Binder notes: a two-helix minibinder against a phage-type baseplate assembly protein

A cysteine sits among the strands of this site, with isoleucine and threonine for company and acidic loop residues nearby. It belongs to the baseplate assembly protein from Negativicutes, and the sequence used here may be only one domain of that protein.

Target sequence: MVIDENTKTALENLIYCGIVCEQNAAAGTVKVTREDKGDKVTGELFVLQRGTKETKDFWIPAIGDAVLCIQLPNFSGKGTGEGFVLGAFYSSVDAPVESSPEARSVHFADGSYVKSDGAGNMEIHAAGNLTLTGATVNIN

Starting binder, 86 residues: SLEEDIQYAQRVIIVLRYAVRELQGQIEQIGNSDGERREYLTREANKTRQRVQKKAQTLREALAAVGQPNPEAEALLADAAEVLSQ

Folding the sequences together gives this model.
Amino acid sequence: MVIDENTKTALENLIYCGIVCEQNAAAGTVKVTREDKGDKVTGELFVLQRGTKETKDFWIPAIGDAVLCIQLPNFSGKGTGEGFVLGAFYSSVDAPVESSPEARSVHFADGSYVKSDGAGNMEIHAAGNLTLTGATVNIN
Amino acid sequence: SLEEDIQYAQRVIIVLRYAVRELQGQIEQIGNSDGERREYLTREANKTRQRVQKKAQTLREALAAVGQPNPEAEALLADAAEVLSQ
């Protein structure tokens, strides 16, 4: 016994995975291709950030990233409400960049990164220029 | 329209490239595994093989509808054929 086709379709449109195929950094959105829906493209999905008002987080998934998505239901009209990207995930396609759970890092496509290895070492690597500014910069 | 056919082919390329990379990674994982984990990974890889096969055919059809050379897509189809031979 399964739920009817209308309910199944509604559920499949509320939570799903897909591959990023368009980016709109100015709007903070992406569009996603759904292989399970004949390679159809979603509308614009807001990328969740950990803050947007004063403290701001900025990250837009790259074209080709696999992402988890949700859509708000729209019980009073057609389709769904606003949609969101919750994040990208590692897999056999994209292996984790670190092997230790004690490490924490951000790596950029241009080869730059900021990393704590979990063993007391910190690295900041810029593929181009690295600029440090502050009222005072102390270096041993 | 030609524009719609081109856009569809681009979406298929994105999806196929992901599936090819997924299968490549699964084959590597299988090579580093044994026992129940290896059996599980093999079943998952077989599902991915079927997806690669189907999507590669979808891409060939999409490219035929466009009717223009696409070296990126041809390289991807070659990659798909290579990974499927493993």

Nothing here has been measured in a lab: the structures are computed, and each effect is called from a structure prediction model's own score for the interface.

In the starting model, binder helix 1 does most of the work. Its I14 lies against the target's I19 and C21, its Y18 covers the target's I19, A66 and V93, and its R21 pairs with the target's D94. Binder helix 2 adds R51 and K55, which pair with the target's E35 and D39. Each step below is compared with the running best, which at first is this design.

Step 1 combines Y18K + Q26E on binder helix 1. Y18 rests on the target's I19, A66 and V93, while Q26 only grazes the target's S92. The pair ranks lower, and the running best stays. The model gives no trustworthy placement for the variant. Lysine gives up the aromatic surface that faced those nonpolar residues, which may be part of the cost, but Q26E changes at the same time.

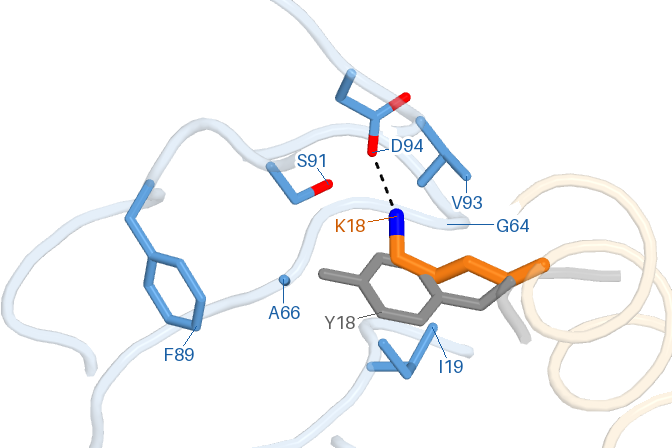
Y18K, with the old side chain gray, the new one orange and target residues including I19, A66, V93 and D94 blue. Each close-up shows one of several predicted models, with close polar atoms joined by dashes; some don't hold up in repeat predictions, and the text doesn't count them.

Step 2 tries R21Y + G25T + T58H. R21 packs against the target's V93, hydrogen-bonds to its backbone and pairs with D94; G25 lightly touches the target's S92, and T58 has no steady contact. Predicted affinity falls sharply, so none of the three is kept. The new side chains cannot be placed with confidence. Tyrosine carries no positive charge for the target's D94, a likely part of the loss.

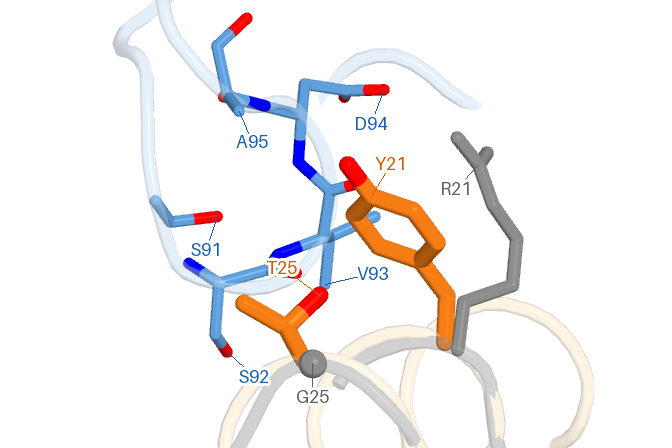
R21Y and G25T laid onto the earlier design's pose, near the target's S92, V93 and D94.

Step 3 makes a single mutation, A19I, on binder helix 1, where the alanine has no steady contact with the target. The change is predicted to be helpful, and A19I joins the running best. The new isoleucine only brushes the target's E35, so the contacts hardly explain the gain; its larger nonpolar side chain may help in some way they don't show.

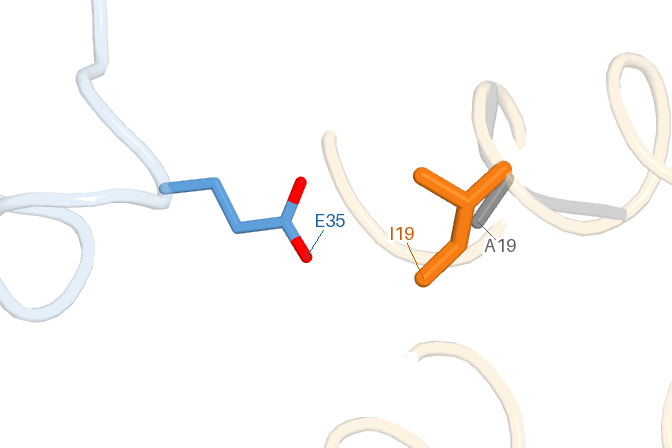
A19I, with the target's E35.

Step 4 brings R11Y + E22L + K55R. In the running best, R11 packs on the target's V41, E22 bonds to S92 through its own backbone and leans on V93, and K55 pairs with D39 while packing on E35. This variant ranks far lower and is dropped. Its interface is not confidently modelled. R11Y removes a positive charge from an acidic neighborhood, which may hurt, though the three effects cannot be separated.

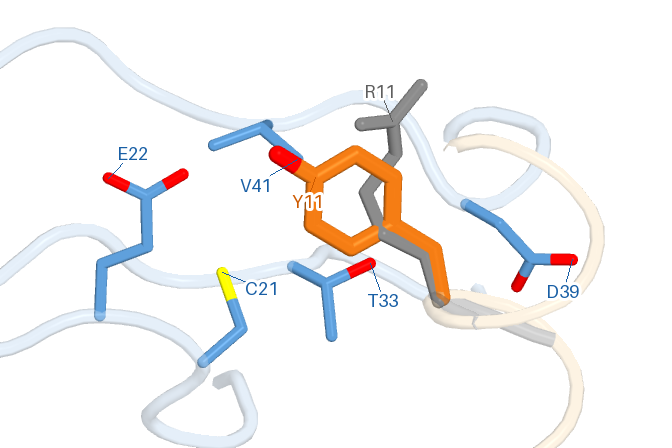
R11Y laid onto the earlier design's pose, near the target's C21, D39 and V41.

Step 5 returns to Y18K, now with Y40W on binder helix 2. Y18 still covers the target's I19, A66 and V93; Y40 has no steady contact. The pair is predicted to weaken binding greatly, and the running best is unchanged. Again the model settles on no reliable pose. As in step 1, lost aromatic cover over nonpolar residues is a plausible cost, not a proven one.

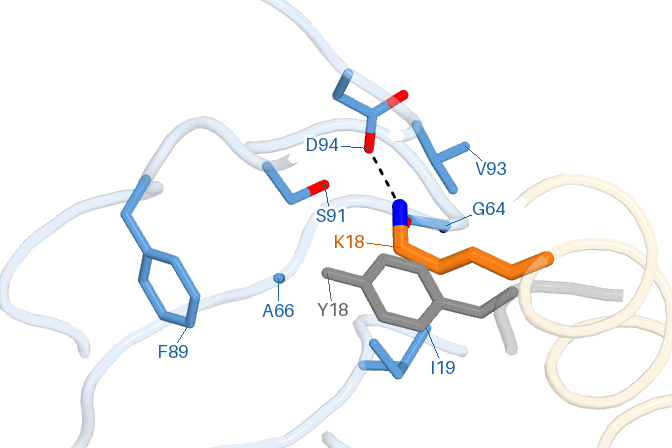
Y18K, with target residues including I19, A66, V93 and D94.

Step 6 changes Y8L + V12I, toward the start of binder helix 1. Y8 lightly touches the target's G38 and D39, and V12 lightly touches D39. The variant underperforms the running best in silico and is set aside. L8 loses its steady contact, I12 keeps only a light one with D39, and R21 no longer pairs with the target's D94. That lost charge pair is a reasonable suspect, although it lies away from both mutations.

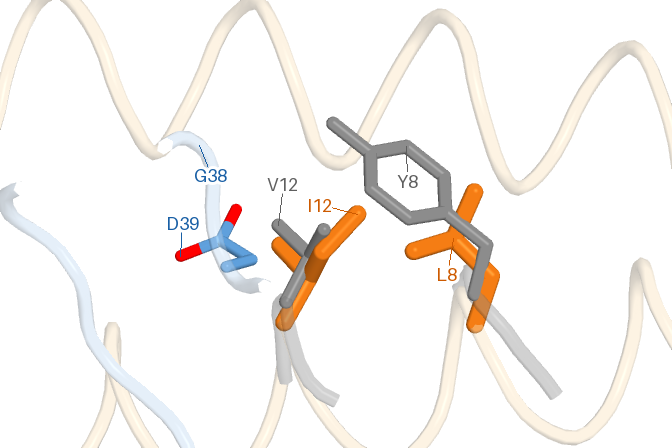
Y8L and V12I, with the target's G38 and D39.

Step 7 joins I14V + E22D + Q29E. I14 packs on the target's I19 and C21, E22 makes its backbone bond to S92 and touches V93, and Q29 skims S92. Predicted affinity drops by a wide margin; the running best holds. No dependable pose comes out. Valine is smaller than isoleucine and may fill the space beside the target's I19 and C21 less well, but the other two mutations could matter as much.

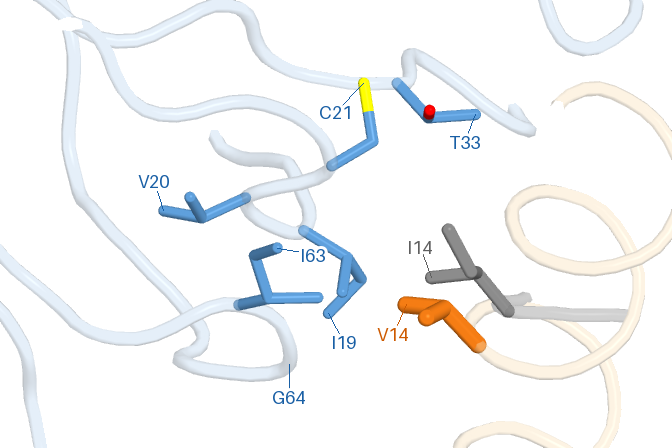
I14V, with target residues including I19, C21 and I63.

Step 8 makes R51N + K55R + T58S on binder helix 2. R51 pairs with the target's E35, K55 pairs with D39 and packs on E35, and T58 lightly touches D39. The combination is predicted to be very harmful and goes no further. The variant's contacts are too uncertain to read. R51N takes away the positive charge facing the target's E35, whereas K55R keeps its charge, so the former is the easier loss to rationalize.

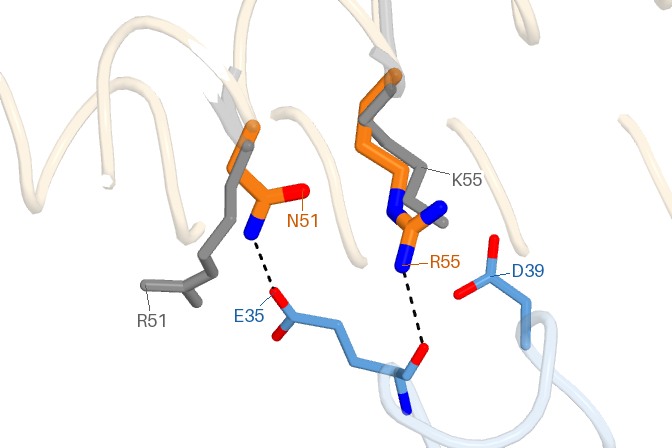
K55R and R51N, with the target's E35 and D39.

Step 9 replaces a run of helix 1 contacts with R11I + I14Y + Y18R. R11 packs on the target's V41, I14 on I19 and C21, and Y18 on I19, A66 and V93. The result ranks far lower, leaving the running best in place. The model offers no firm interface. I14Y puts a bulkier, partly polar ring where a compact nonpolar chain sat, a possible cause among several.

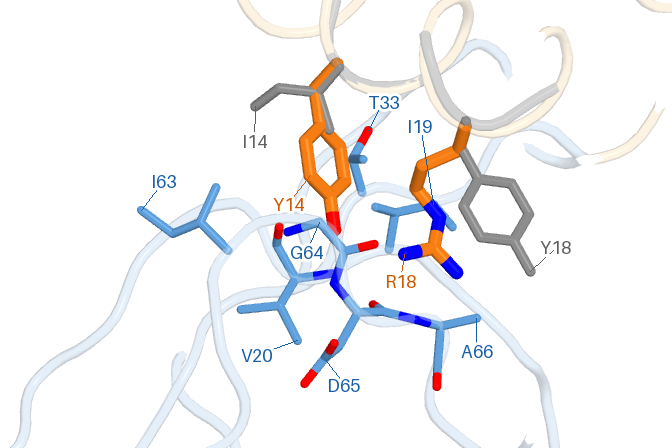
Y18R and I14Y laid onto the earlier design's pose, near target residues including I19, I63 and A66.

Step 10 tests R21S + Q29A + K55L. R21 packs on the target's V93 and pairs with D94, Q29 grazes S92, and K55 pairs with D39 and packs on E35. In silico it underperforms badly, and nothing is carried forward. The variant's pose is again unreliable. Two positive charges near acidic target residues are gone, which probably contributes.

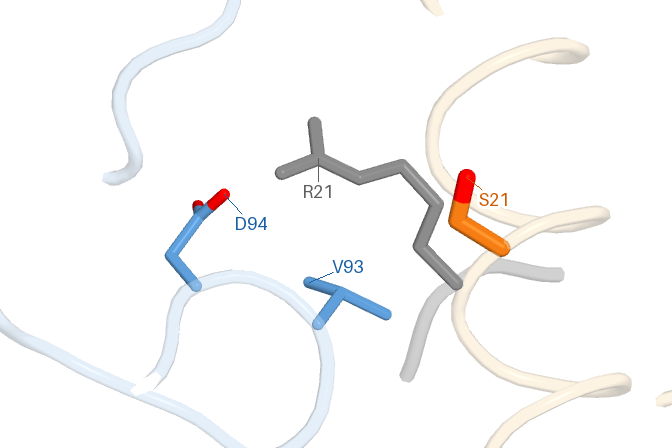
R21S, with the target's V93 and D94.

Step 11 pairs Y18K with E22G. Y18 covers the target's I19, A66 and V93; E22 bonds to S92 through its backbone and packs on V93. This variant ranks far higher, so both mutations enter the running best. K18 now packs on the target's I19, hydrogen-bonds to the backbone of G64 and pairs with D94, while G22 only grazes V93. R11 gains packing on C21 and T33, and Y8 on D39; I14 loses I19, and R21 gives up V93 and D94. Removing the acidic E22 may make it easier for lysine to serve the target's D94, but E22G is never tried alone.

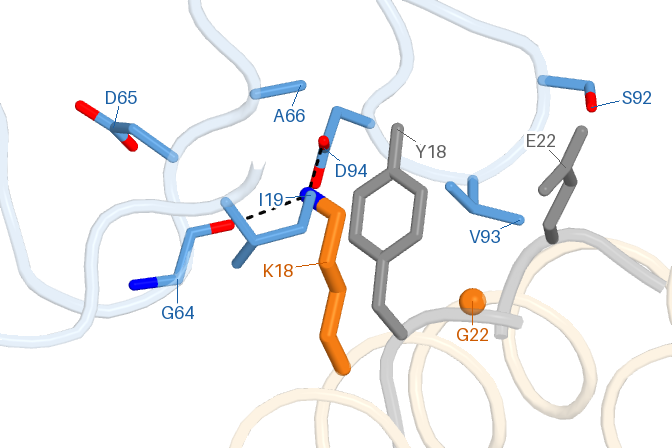
Y18K and E22G, with target residues including I19, G64, V93 and D94.

Step 12 applies Y8L + K18E + Q53E. Y8 packs on the target's D39, K18 holds the contacts with I19, G64 and D94 just described, and Q53 has no steady contact. The set is predicted to weaken binding strongly and is rejected. L8 barely reaches D39, E18 keeps only packing on G64, and Q26 loses its bond to S92. K18E sets like charge near the target's D94, a likely source of much of the damage.

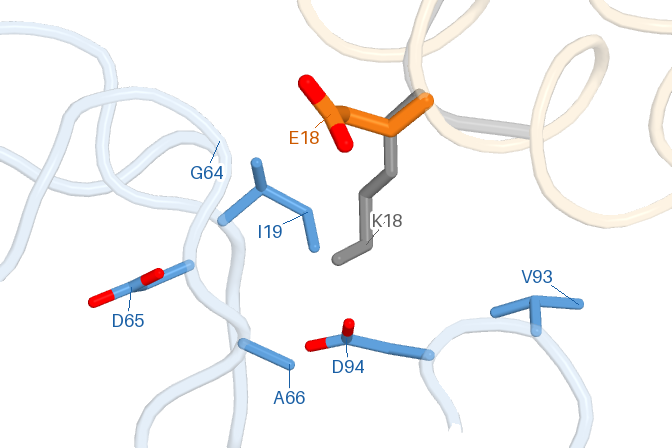
K18E, with target residues including I19, G64 and D94.

Step 13 isolates Y40W on binder helix 2, where Y40 has no steady contact. The mutation looks harmless: predicted affinity stays about level, and the running best keeps Y40. W40 packs on the target's S92, but T48 lets go of V93. One contact may simply offset the other.

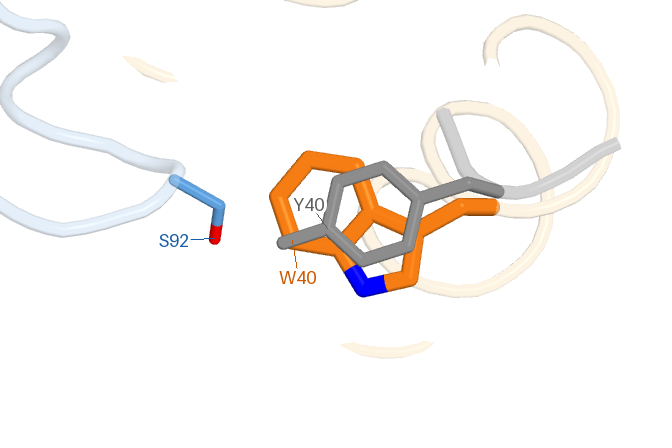
Y40W, with the target's S92.

Step 14 makes K18Y + L63Q. K18 packs on the target's I19, bonds to the backbone of G64 and pairs with D94; L63 has no steady contact. The variant ranks far lower and is discarded. Y18 recovers packing on I19, A66 and V93, but V15 loses I19 and Q26 loses S92. With G22 in place, the ring does not seem to make up for the missing charge near D94, though L63Q may share the blame.

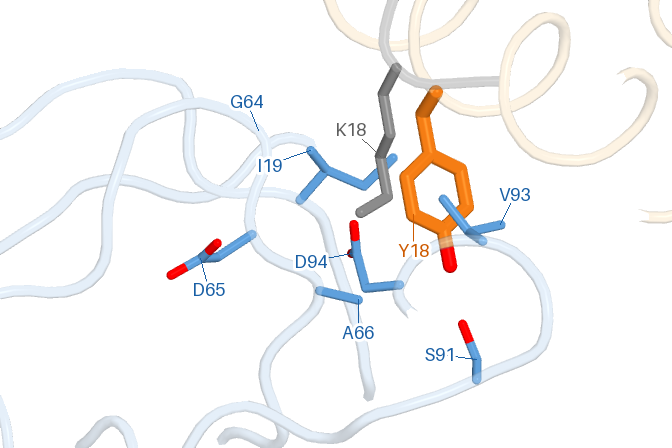
K18Y, with target residues including I19, G64, A66, V93 and D94.

Step 15 combines Y8K + Q26E + Y40W. Y8 packs on the target's D39, Q26 hydrogen-bonds to S92 and its backbone, and Y40 has no steady contact. Together they are predicted to strengthen binding, and all of them join the running best. K8 lightly touches G38 and D39, E26 bonds to and packs on S92, W40 also packs on S92, and V12 gains packing on D39. Y8K places positive charge near the acidic D39, which may help; Y40W alone was neutral, so it probably does not account for the gain by itself.

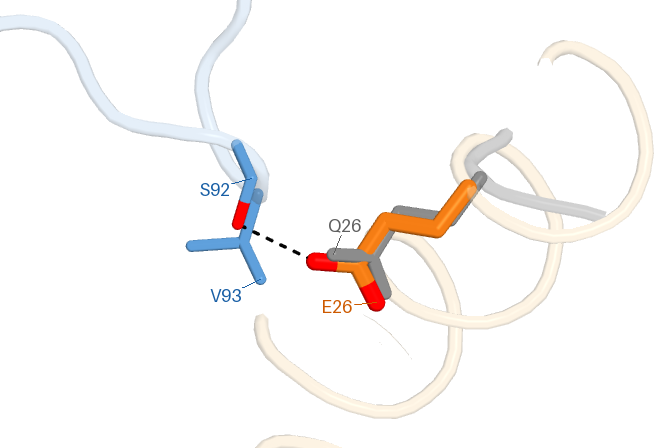
Q26E, with the target's S92 and V93.

Step 16 tries R11S + K55L. R11 packs on the target's C21, T33 and V41 and bonds to the backbone of D39; K55 packs on E35 and pairs with E35 and D39. Predicted affinity falls steeply, and both mutations are refused. S11 and L55 keep only light contacts, and E44 loses its bond to S92, despite new packing by V15 on T33 and K18 on G64. Short serine and uncharged leucine cannot replace the reach and charge of the originals.

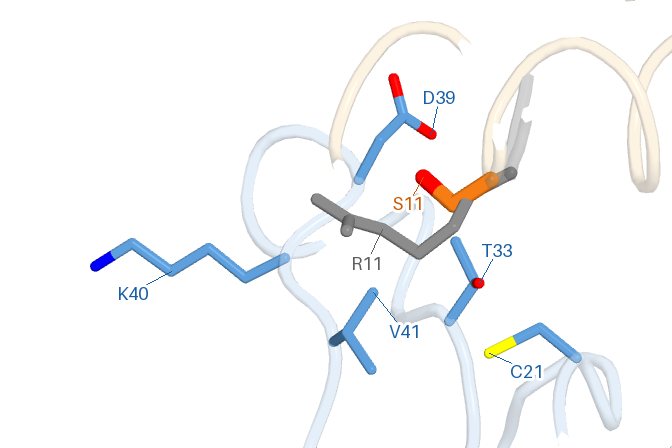
R11S, with target residues including C21, T33, D39 and V41.

Step 17 is T48M alone, on binder helix 2, where T48 packs on the target's V93. It is predicted to be markedly harmful, so T48 stays. M48 still packs on V93, but W40 and E44 both lose S92. Methionine's extra bulk may disturb these neighboring contacts.

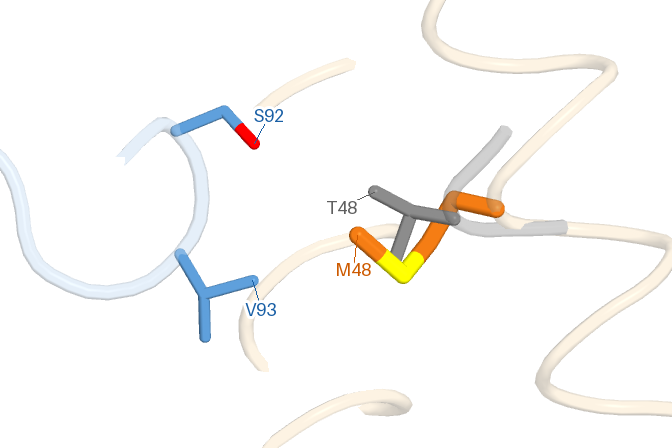
T48M, with the target's S92 and V93.

Step 18 makes E44Q + R51M. E44 hydrogen-bonds to and packs on the target's S92, and R51 pairs with E35. The variant ranks far below the running best, which stands. Its contacts cannot be read with confidence. R51M removes the charge facing the target's E35, a probable cost, while the share due to E44Q is unknown.

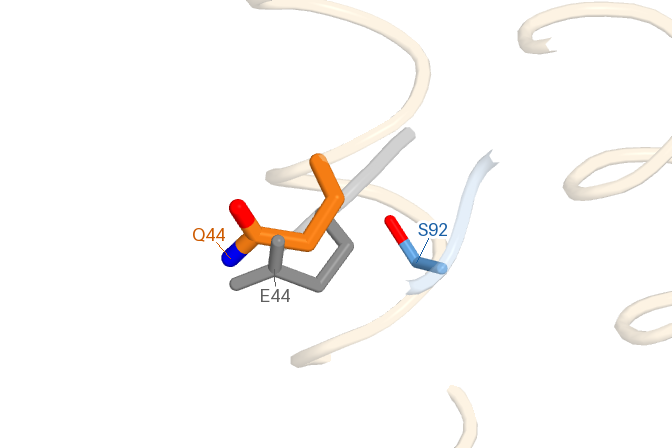
E44Q laid onto the earlier design's pose, near the target's S92.

Step 19 sets R11K + E26Q + E44L against the running best. R11 packs on the target's C21, T33 and V41 and bonds to the backbone of D39; E26 and E44 both bond to and pack on S92. In silico it performs far worse, and the running best is kept. K11 keeps C21 and V41 and pairs with the target's E22, but loses T33 and D39. Q26 bonds to the backbone of S92, L44 only packs there, and W40 loses it. Leucine cannot hydrogen-bond through its side chain, one likely weakness.

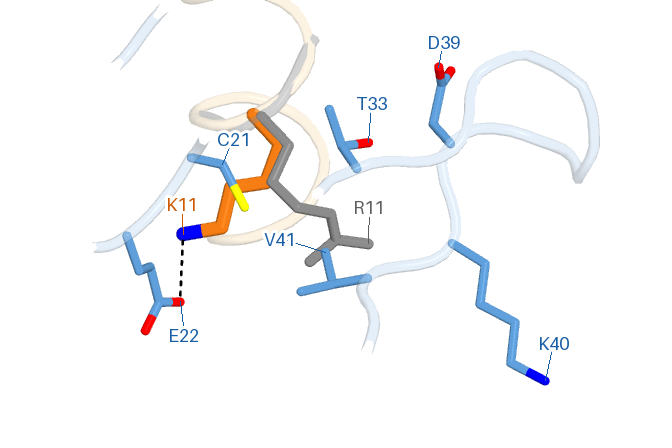
R11K, with target residues including C21, E22, T33, D39 and V41.

The best design overall is therefore the one reached at step 15, carrying Y8K, Y18K, A19I, E22G, Q26E and Y40W. It ranks far higher than the start, with a confidently predicted interface.

Best binder: SLEEDIQKAQRVIIVLRKIVRGLQGEIEQIGNSDGERREWLTREANKTRQRVQKKAQTLREALAAVGQPNPEAEALLADAAEVLSQ

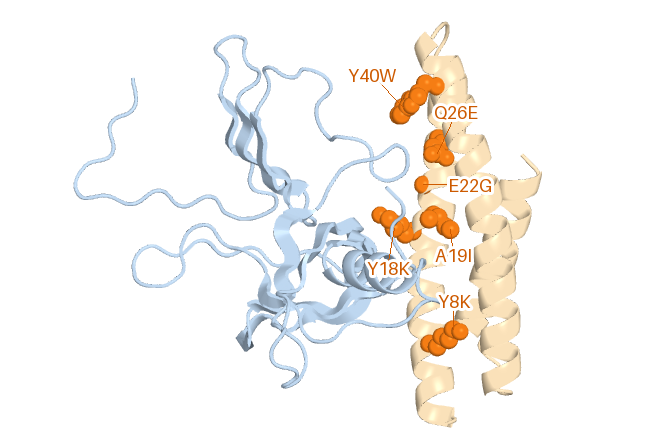
The whole complex, target pale blue and binder pale orange, with the side chains that differ from the start as orange spheres.

What the predictions favor is a binder that matches this target's mix of nonpolar strands and acidic loops. Near the target's C21 and I63, they favor a compact nonpolar side chain at binder position 14; valine and tyrosine there appear only in losing combinations. Position 11 favors arginine, which packs on C21, T33 and V41 and reaches the backbone of D39. Tyrosine, isoleucine, serine and lysine all rank far lower, though always alongside other mutations.

By the target's D94, position 18 favors lysine once position 22 is glycine. With E22 present, Y18K fell in both of its combinations, so the two positions are best considered together. Acidic glutamate at 18 is best avoided. Facing the target's E35 and D39, positions 51 and 55 favor long, positively charged side chains; variants losing either charge fell, but never in isolation.

Around the target's S92, glutamate at 26 and 44 and tryptophan at 40 make up the favored set, with the individual contributions unresolved. The clearest lessons come from single mutations: isoleucine at 19 helps, although its contacts do not show why, and position 48 prefers threonine to bulkier methionine beside V93. Whether the design truly binds remains unknown.